# Fitting a minibinder to a tyrosine-rich patch on MtbC1

How do you hold on to a surface that is partly greasy and partly polar? Our target, the methanogenic corrinoid protein MtbC1 from Bacillales, offers a site where tyrosines lie among aliphatic side chains, acidic residues and exposed loop backbone. A binder has to cover the nonpolar surfaces while giving the polar groups partners in exchange for the water they lose.

Here is the target: MVFDALKLVKPLLEGDEAAAWGVIQTYVQGGANLAYIYDVLLCKAMRHIGELWEANLISVADEHLASSVCDALLKRCKPSRAVPPTQGKAMLFCIEGEQHDLGIKMVASCFEECGLETRLYGKDLPLEYALLAALRWHPDIIGMSVSIVYHLPKLKTYVQELGSLAHHPTLLIGGRLTQMYDLRPYVGDSALIISDILRLQEWLALRAQSKAHAQ

And here is our starting minibinder, 68 residues long: PTPEMENDLRVGKDYIKAFIRESDRKGIPISPETLAELARLKAELEEAYEKGDEAKMKEIVEELMEKF

A model of the two together, with the target as the first chain:
Amino acid sequence: MVFDALKLVKPLLEGDEAAAWGVIQTYVQGGANLAYIYDVLLCKAMRHIGELWEANLISVADEHLASSVCDALLKRCKPSRAVPPTQGKAMLFCIEGEQHDLGIKMVASCFEECGLETRLYGKDLPLEYALLAALRWHPDIIGMSVSIVYHLPKLKTYVQELGSLAHHPTLLIGGRLTQMYDLRPYVGDSALIISDILRLQEWLALRAQSKAHAQ
Amino acid sequence: PTPEMENDLRVGKDYIKAFIRESDRKGIPISPETLAELARLKAELEEAYEKGDEAKMKEIVEELMEKF
């Protein structure tokens, strides 16, 4: 809910990690799970802060400070117990030209919680390097983030080329673009489109059940 | 108009805006010829939407993404 995220804005802008963590803890005590914290609290708070920046109501320094605190909070929300990496290998990145990596960090956290050995390649990864990394490591899952509509033709090429790999990785598409448009006409049906952390966790749970039956 | 046609209209119009923004960010001037072509494609996309011509809309969006 938008009002819930607004409670984080002041401590984020003040660089006050302890106060922001305190706000998060009130929702945890109220039963909020990781998907709520990521999708409803952190993502929406940072989106609001981005809007303040675009409106010149805060400076770039204010936005960077808030983002730094947000990264720390994201790490603190992770379960402290290590999960053995028995569920396969996952490669995560933002496609070429994409600079916003909050979402793939959250996805990496969810993957690790579900027992996936995860390599987070970060933002702005050109296709030739994504192909090289995938050929070298043979990930079972390749997750791609896209947020800018201008990158949609590139996304189609990534899906086509990575989908042609001989070990047949599962392709996932996430990011803001999946929430704004129906992407299937532009990328085809070979990749899975997952628009939020809750849907990701549901898919991961079903995948884990399927692997258990196959073994 | 269908949800699919509304989706294509938004994608096409937002793509034109994103192209202009990307050109500005890179410091690449947009020629008058390119501006005229974008204006034509935008108008054709809007006309195809009003006529319910989904196939034509897809052609226009594909042309935008191929050329720009």
């Amino acid at each position: 809910m938008v009002f819930d995220a607004l409670k984080l804005v002041k401590p984020l802008l003040e660089g006050d990690e302890a106060a922001a963590w305190g706000v998060i803890q009130t929702y945890v005590q109220g039963g909020a799970n990781l998907a709520y914290i990521y999708d409803v609290l952190l993502c929406k708070a940072m989106r609001h802060i981005g809007e303040l920046w675009e409106a010149n109501l805060i400076s770039v320094a204010d936005e960077h400070l808030a983002s730094s605190v947000c990264d720390a909070l994201l790490k603190r929300c992770k379960p402290s117990r290590a999960v053995p990496p028995t569920q396969g290998k996952a490669m995560l990145f933002c496609i070429e030209g994409e600079q916003h990596d909050l979402g793939i960090k959250m996805v990496a956290s969810c993957f690790e919680e579900c027992g996936l050995e995860t390599r987070l390649y970060g933002k702005d990864l050109p296709l030739e390097y994504a192909l090289l990394a995938a050929l070298r490591w043979h990930p079972d899952i390749i997750g791609m983030s896209v947020s800018i509509v201008y990158h949609l033709p590139k996304l189609k090429t990534y899906v086509q080329e990575l989908g042609s790999l001989a070990h047949h990785p599962t392709l996932l598409i996430g990011g803001r673009l999946t929430q704004m448009y129906d992407l299937r006409p532009y990328v085809g049906d070979s990749a899975l489109i997952i628009s939020d952390i809750l849907r990701l966790q549901e898919w991961l749970a079903l995948r884990a059940q399927s692997k258990a039956h196959a073994q | 108009p269908t949800p699919e046609m509304e989706n294509d209209l938004r994608v096409g119009k937002d793509y034109i805006k994103a192209f202009i923004r990307e050109s500005d960010r890179k410091g690449i001037p947009i020629s008058p010829e390119t501006l005229a072509e974008l204006a034509r494609l935008k108008a054709e996309l809007e006309e195809a939407y009003e006529k319910g011509d989904e196939a034509k809309m897809k052609e226009i969006v594909e042309e935008l993404m191929e050329k720009f």

Every structure and outcome that follows is a computed prediction, and none has been tested at the bench. Each mutant is made from the best binder so far, which we call the current lead.

## The middle of helix 1, and helix 2

We begin with D14G/A18I/E22Q, all in binder helix 1. D14 lies against the target's Y181 and hydrogen-bonds to it, while A18 and E22 rest on the target's Y150. Computed against the starting design, this mutant is negative for binding, and we leave it behind.

G14 only grazes the target's V149 and Y181, and the hydrogen bond is gone. I18 contacts the target's I148 and Y150, Q22 just brushes I148, and the binder's R21 gains a salt bridge to the target's E54. Losing a hydrogen bond and putting a flexible glycine into a helix could outweigh those gains, but this mutant cannot separate the three mutations.

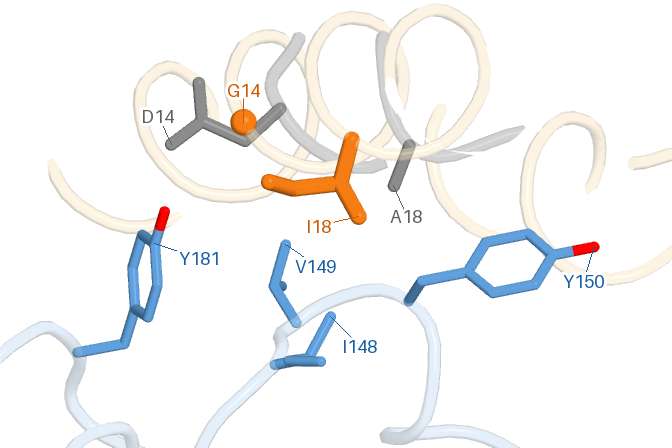
A18I and D14G, with old side chains in gray, new ones in orange, and the target's I148, V149, Y150 and Y181 in blue. Here and below, any dashes link polar atoms that lie close in one sampled model; only those that persist from model to model count as bonds in the text.

Next is A43G in helix 2, where the alanine has no lasting contact with the target. Following A43G, the binder is predicted to bind about as strongly as before. The glycine makes no steady contact either, so this methyl group probably matters little to the interface. We keep the alanine.

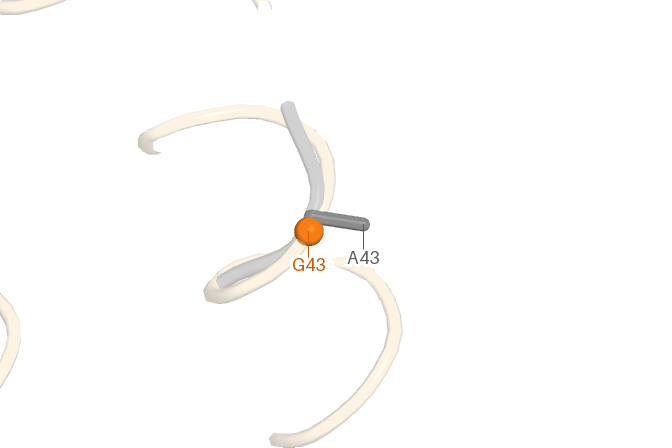
A43G, with no target residue near enough to be drawn.

## Where helix 3 meets the target

V61Y, in helix 3, replaces a small branched side chain that leans on the target's Y186. With V61Y, the modelled hold on the target loosens sharply. The new tyrosine still touches Y186, so the contacts alone don't explain the loss. Perhaps the ring is too bulky for this space and disturbs the packing around it. Valine stays.

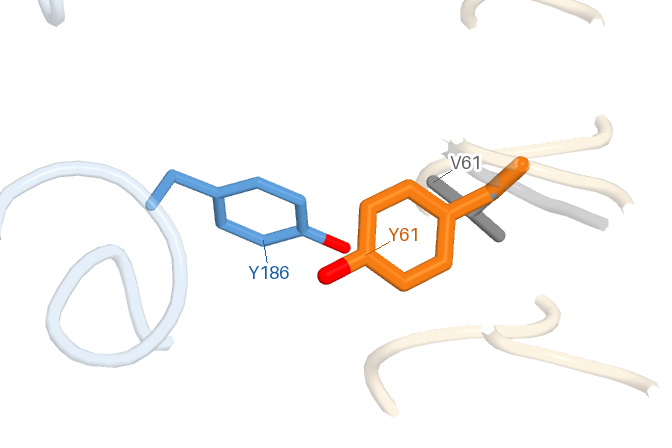
V61Y beside the target's Y186.

One turn along the helix we have M65F. The methionine sits against the target's L152, P153 and Y186. The binder bearing M65F is predicted to stick to the target better than the current lead. Phenylalanine meets the same residues, which suggests an improved fit. A rigid ring offers a broad face to leucine, proline and tyrosine, and it has less flexibility to lose on binding than methionine does. We carry M65F forward.

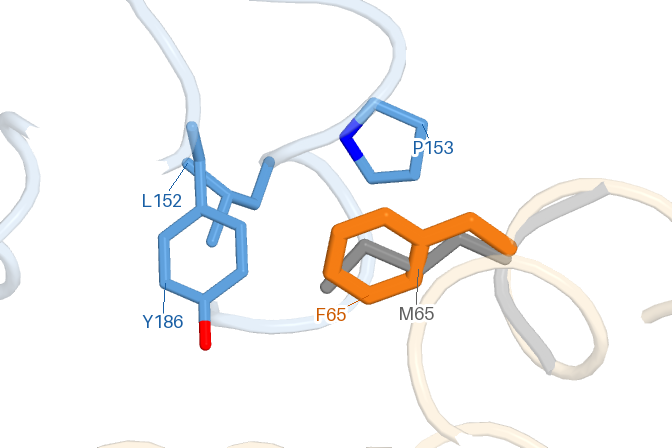
M65F with the target's L152, P153 and Y186.

## Along helix 1, and across to helix 2

Now we take A18I alone, replacing the alanine that touches the target's Y150. Under A18I, the interface is expected to become neither stronger nor weaker. Isoleucine reaches the target's V149 as well as Y150, but the binder's E22 loses its contact with Y150, so gain and loss may cancel. We keep A18. The result also hints that the earlier triple mutant suffered from D14G or E22Q, although that mutant lacked M65F.

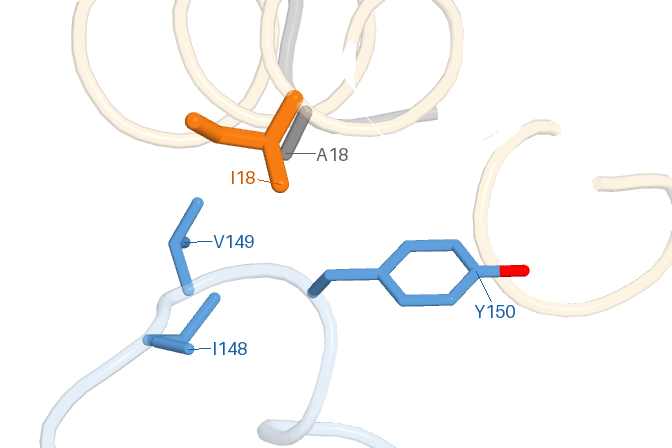
A18I with the target's I148, V149 and Y150.

R10K changes a helix 1 arginine that hydrogen-bonds to the backbone of the target's M180 and lies along its Y181. The computed result for R10K is essentially unaltered binding. Lysine preserves both interactions, presumably because it too has a long hydrocarbon stem tipped with a hydrogen-bond donor. The current lead retains arginine.

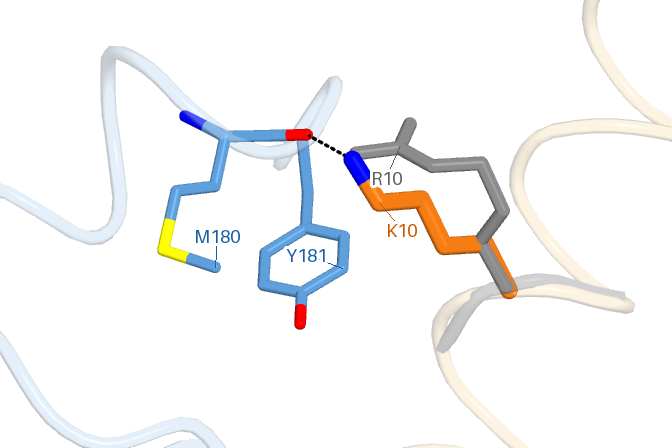
R10K next to the target's M180 and Y181.

A43G comes up again, now alongside M65F, and the helix 2 alanine still has no stable partner on the target. Compared with the current lead, the prediction is flat for binding. Glycine again stays out of the interface, which likely explains the result, and we don't adopt it.

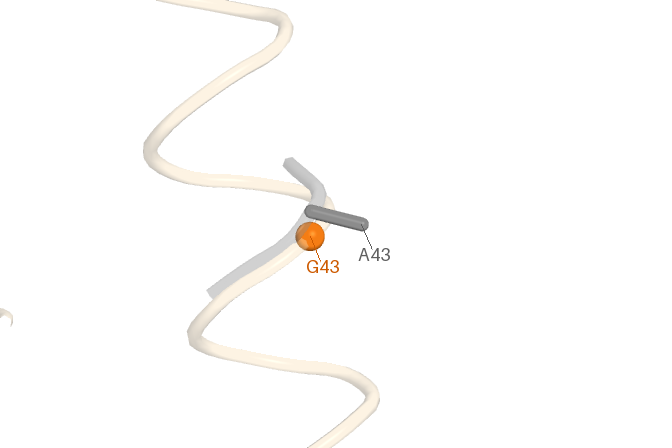
A43G, too far from the target for any of its residues to appear.

## The N-terminal end of helix 1

Consider N7K. The binder's N7 nestles against the target's D182 and hydrogen-bonds to its backbone. Following N7K, the binder is predicted to bind far more weakly. The mutant cannot be placed on the target with any confidence, so we have no new contacts to read.

You might expect a lysine to welcome a nearby aspartate, but the original hydrogen bond goes to the backbone. A short amide plausibly has the reach and geometry for that bond, while a long, charged side chain does not. N7 stays.

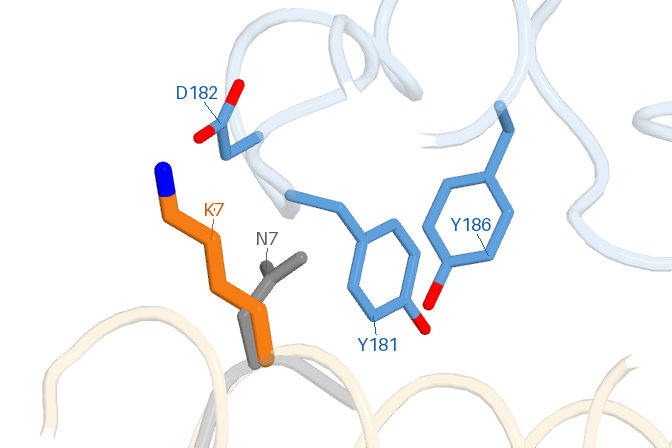
N7K, laid onto the earlier design's pose, with the target's Y181, D182 and Y186.

Next door, D8E lengthens an aspartate that hydrogen-bonds to the target's Y186. With D8E, the predicted hold on the target tightens. Yet the glutamate only skims Y186 and the hydrogen bond disappears, so the contacts don't account for the gain. One possibility is that glutamate, which generally suits helices better than aspartate, steadies this stretch of helix 1. D8E joins M65F in the current lead.

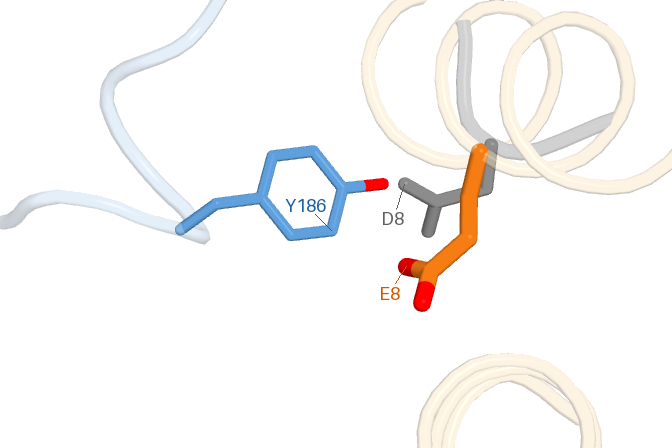
D8E near the target's Y186.

## Helix 2 and the aromatic face of helix 1

A36G removes a methyl group from another helix 2 position with no persistent target contact. In the model, the binder bearing A36G sticks about as well as the current lead. The glycine finds no partner on the target, and any cost to the helix seems too small to show. We keep A36.

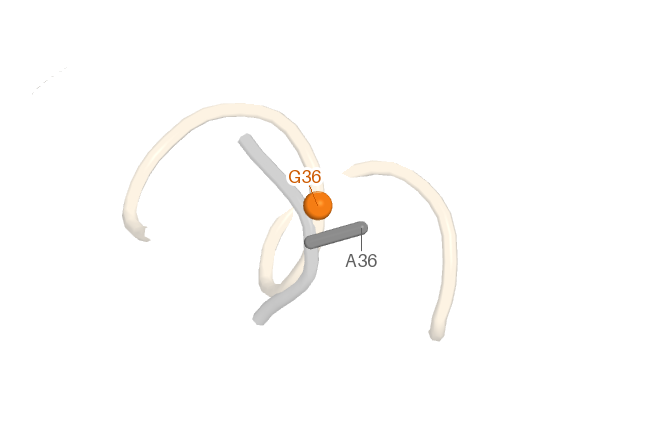
A36G, with no target residue within drawing distance.

F19Y adds a hydroxyl to a helix 1 ring that rests against the target's Y150. Under F19Y, the interface is predicted to become neither stronger nor weaker. Tyrosine keeps the Y150 contact, which suggests that the ring does the work and the hydroxyl adds little. Phenylalanine remains.

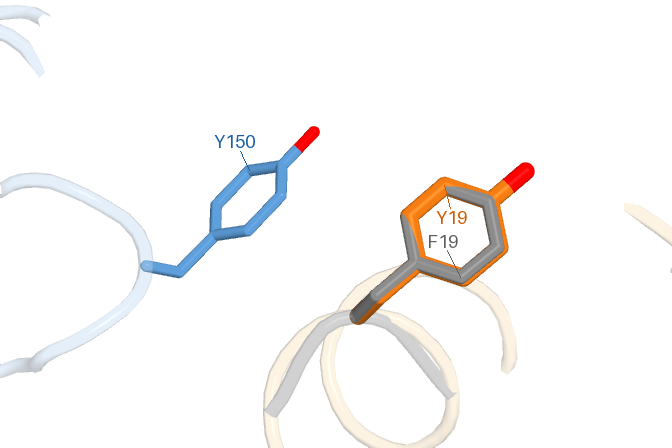
F19Y against the target's Y150.

## Around the contact face

P1H/S23N/K58R changes the binder's N-terminus, helix 1 and helix 3, respectively. None of the original residues is in steady touch with the target. For this mutant, the computation gives tighter binding. The new residues make no lasting contacts either, so the interface offers no direct explanation. An effect on the binder's own fold is conceivable, and we can't credit any single mutation. All three go into the current lead.

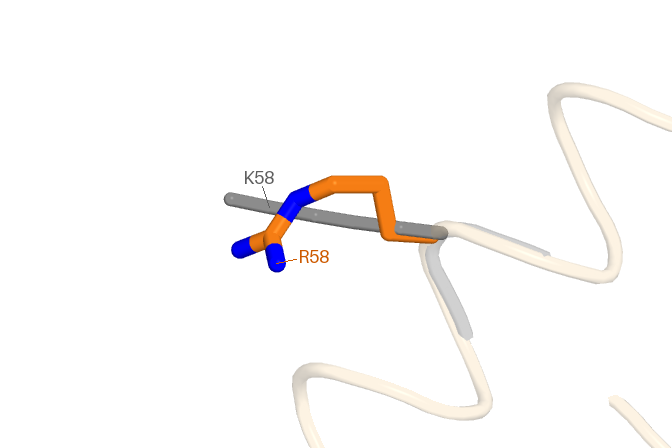
K58R, with no target residue close enough to show.

P29K replaces a proline in a binder loop that makes no regular contact with the target. Computed against the current lead, P29K is flat for binding. The lysine doesn't engage the target, and the loop apparently tolerates losing proline's rigidity. We stay with proline.

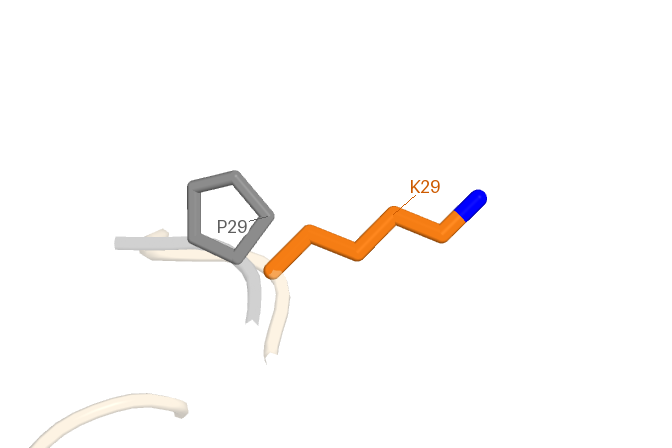
P29K, with no target residue in range to be drawn.

M57A shortens a helix 3 methionine that also lacks a steady target contact. Following M57A, the binder is expected to bind more weakly. Alanine has no such contact either, so the cause is probably indirect. The methionine may help pack the binder's helices and hold the binding face in shape. We keep M57.

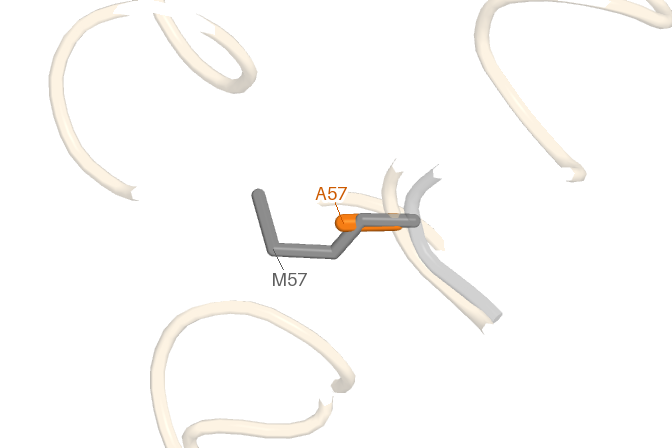
M57A, with no target residue near enough to include.

E66T, also in helix 3, replaces a glutamate with no settled partner on the target. With E66T, the modelled hold is essentially unchanged. Threonine gains no contact despite sitting beside the binder's F65, likely because neighbors in a helix point in different directions. The mutation is not retained.

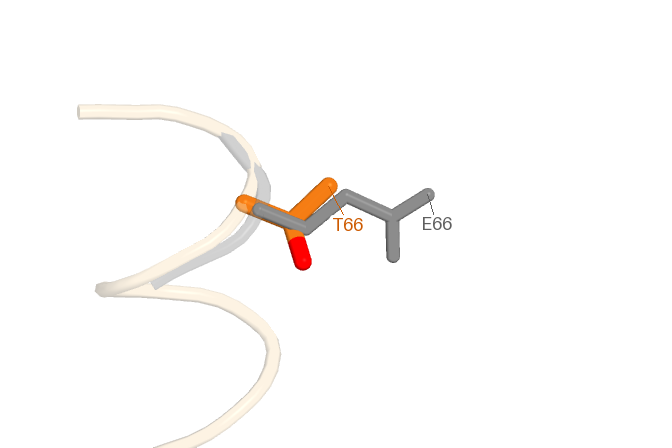
E66T, with no target residue lying close enough to appear.

## The interface as a whole

Our best design carries P1H/D8E/S23N/K58R/M65F. It is predicted to bind far better than the starting design, and its interface is modelled with confidence.

Its sequence is: HTPEMENELRVGKDYIKAFIRENDRKGIPISPETLAELARLKAELEEAYEKGDEAKMREIVEELFEKF

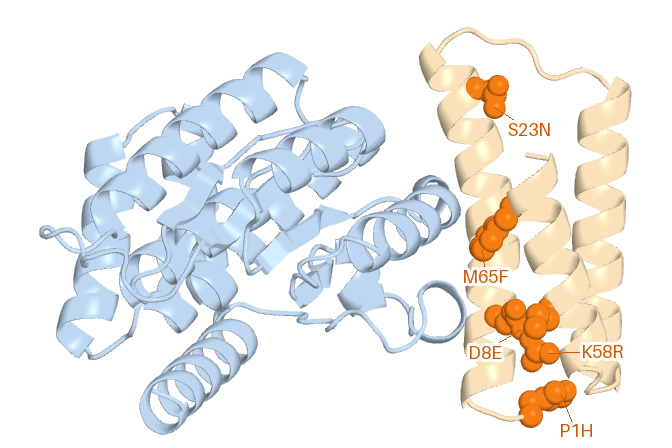
The whole final complex, with the target in pale blue, the binder in pale orange, and side chains that differ from the start as orange spheres.

So what does this target want? Along its loop, the predictions favor well-placed hydrogen bonds from binder helix 1. That means asparagine at position 7 for the backbone of the target's D182, arginine or lysine at 10 for the backbone of M180, and probably aspartate at 14 for Y181, though that position is never changed alone. At position 8 they prefer glutamate to aspartate, even at the price of a hydrogen bond.

On the nonpolar surface, they favor phenylalanine over methionine at binder position 65, against the target's L152, P153 and Y186. Beside the target's Y150, they accept alanine or isoleucine at 18 and phenylalanine or tyrosine at 19. The binder's V11, Y15, E22 and the backbone of F68 complete the modelled interface, with their individual contributions untested.

The predictions argue most strongly against lysine at 7 and tyrosine at 61, and also against D14G/A18I/E22Q as a set. They warn, too, against trimming the binder's M57 to alanine, because a side chain can matter without steadily touching the target.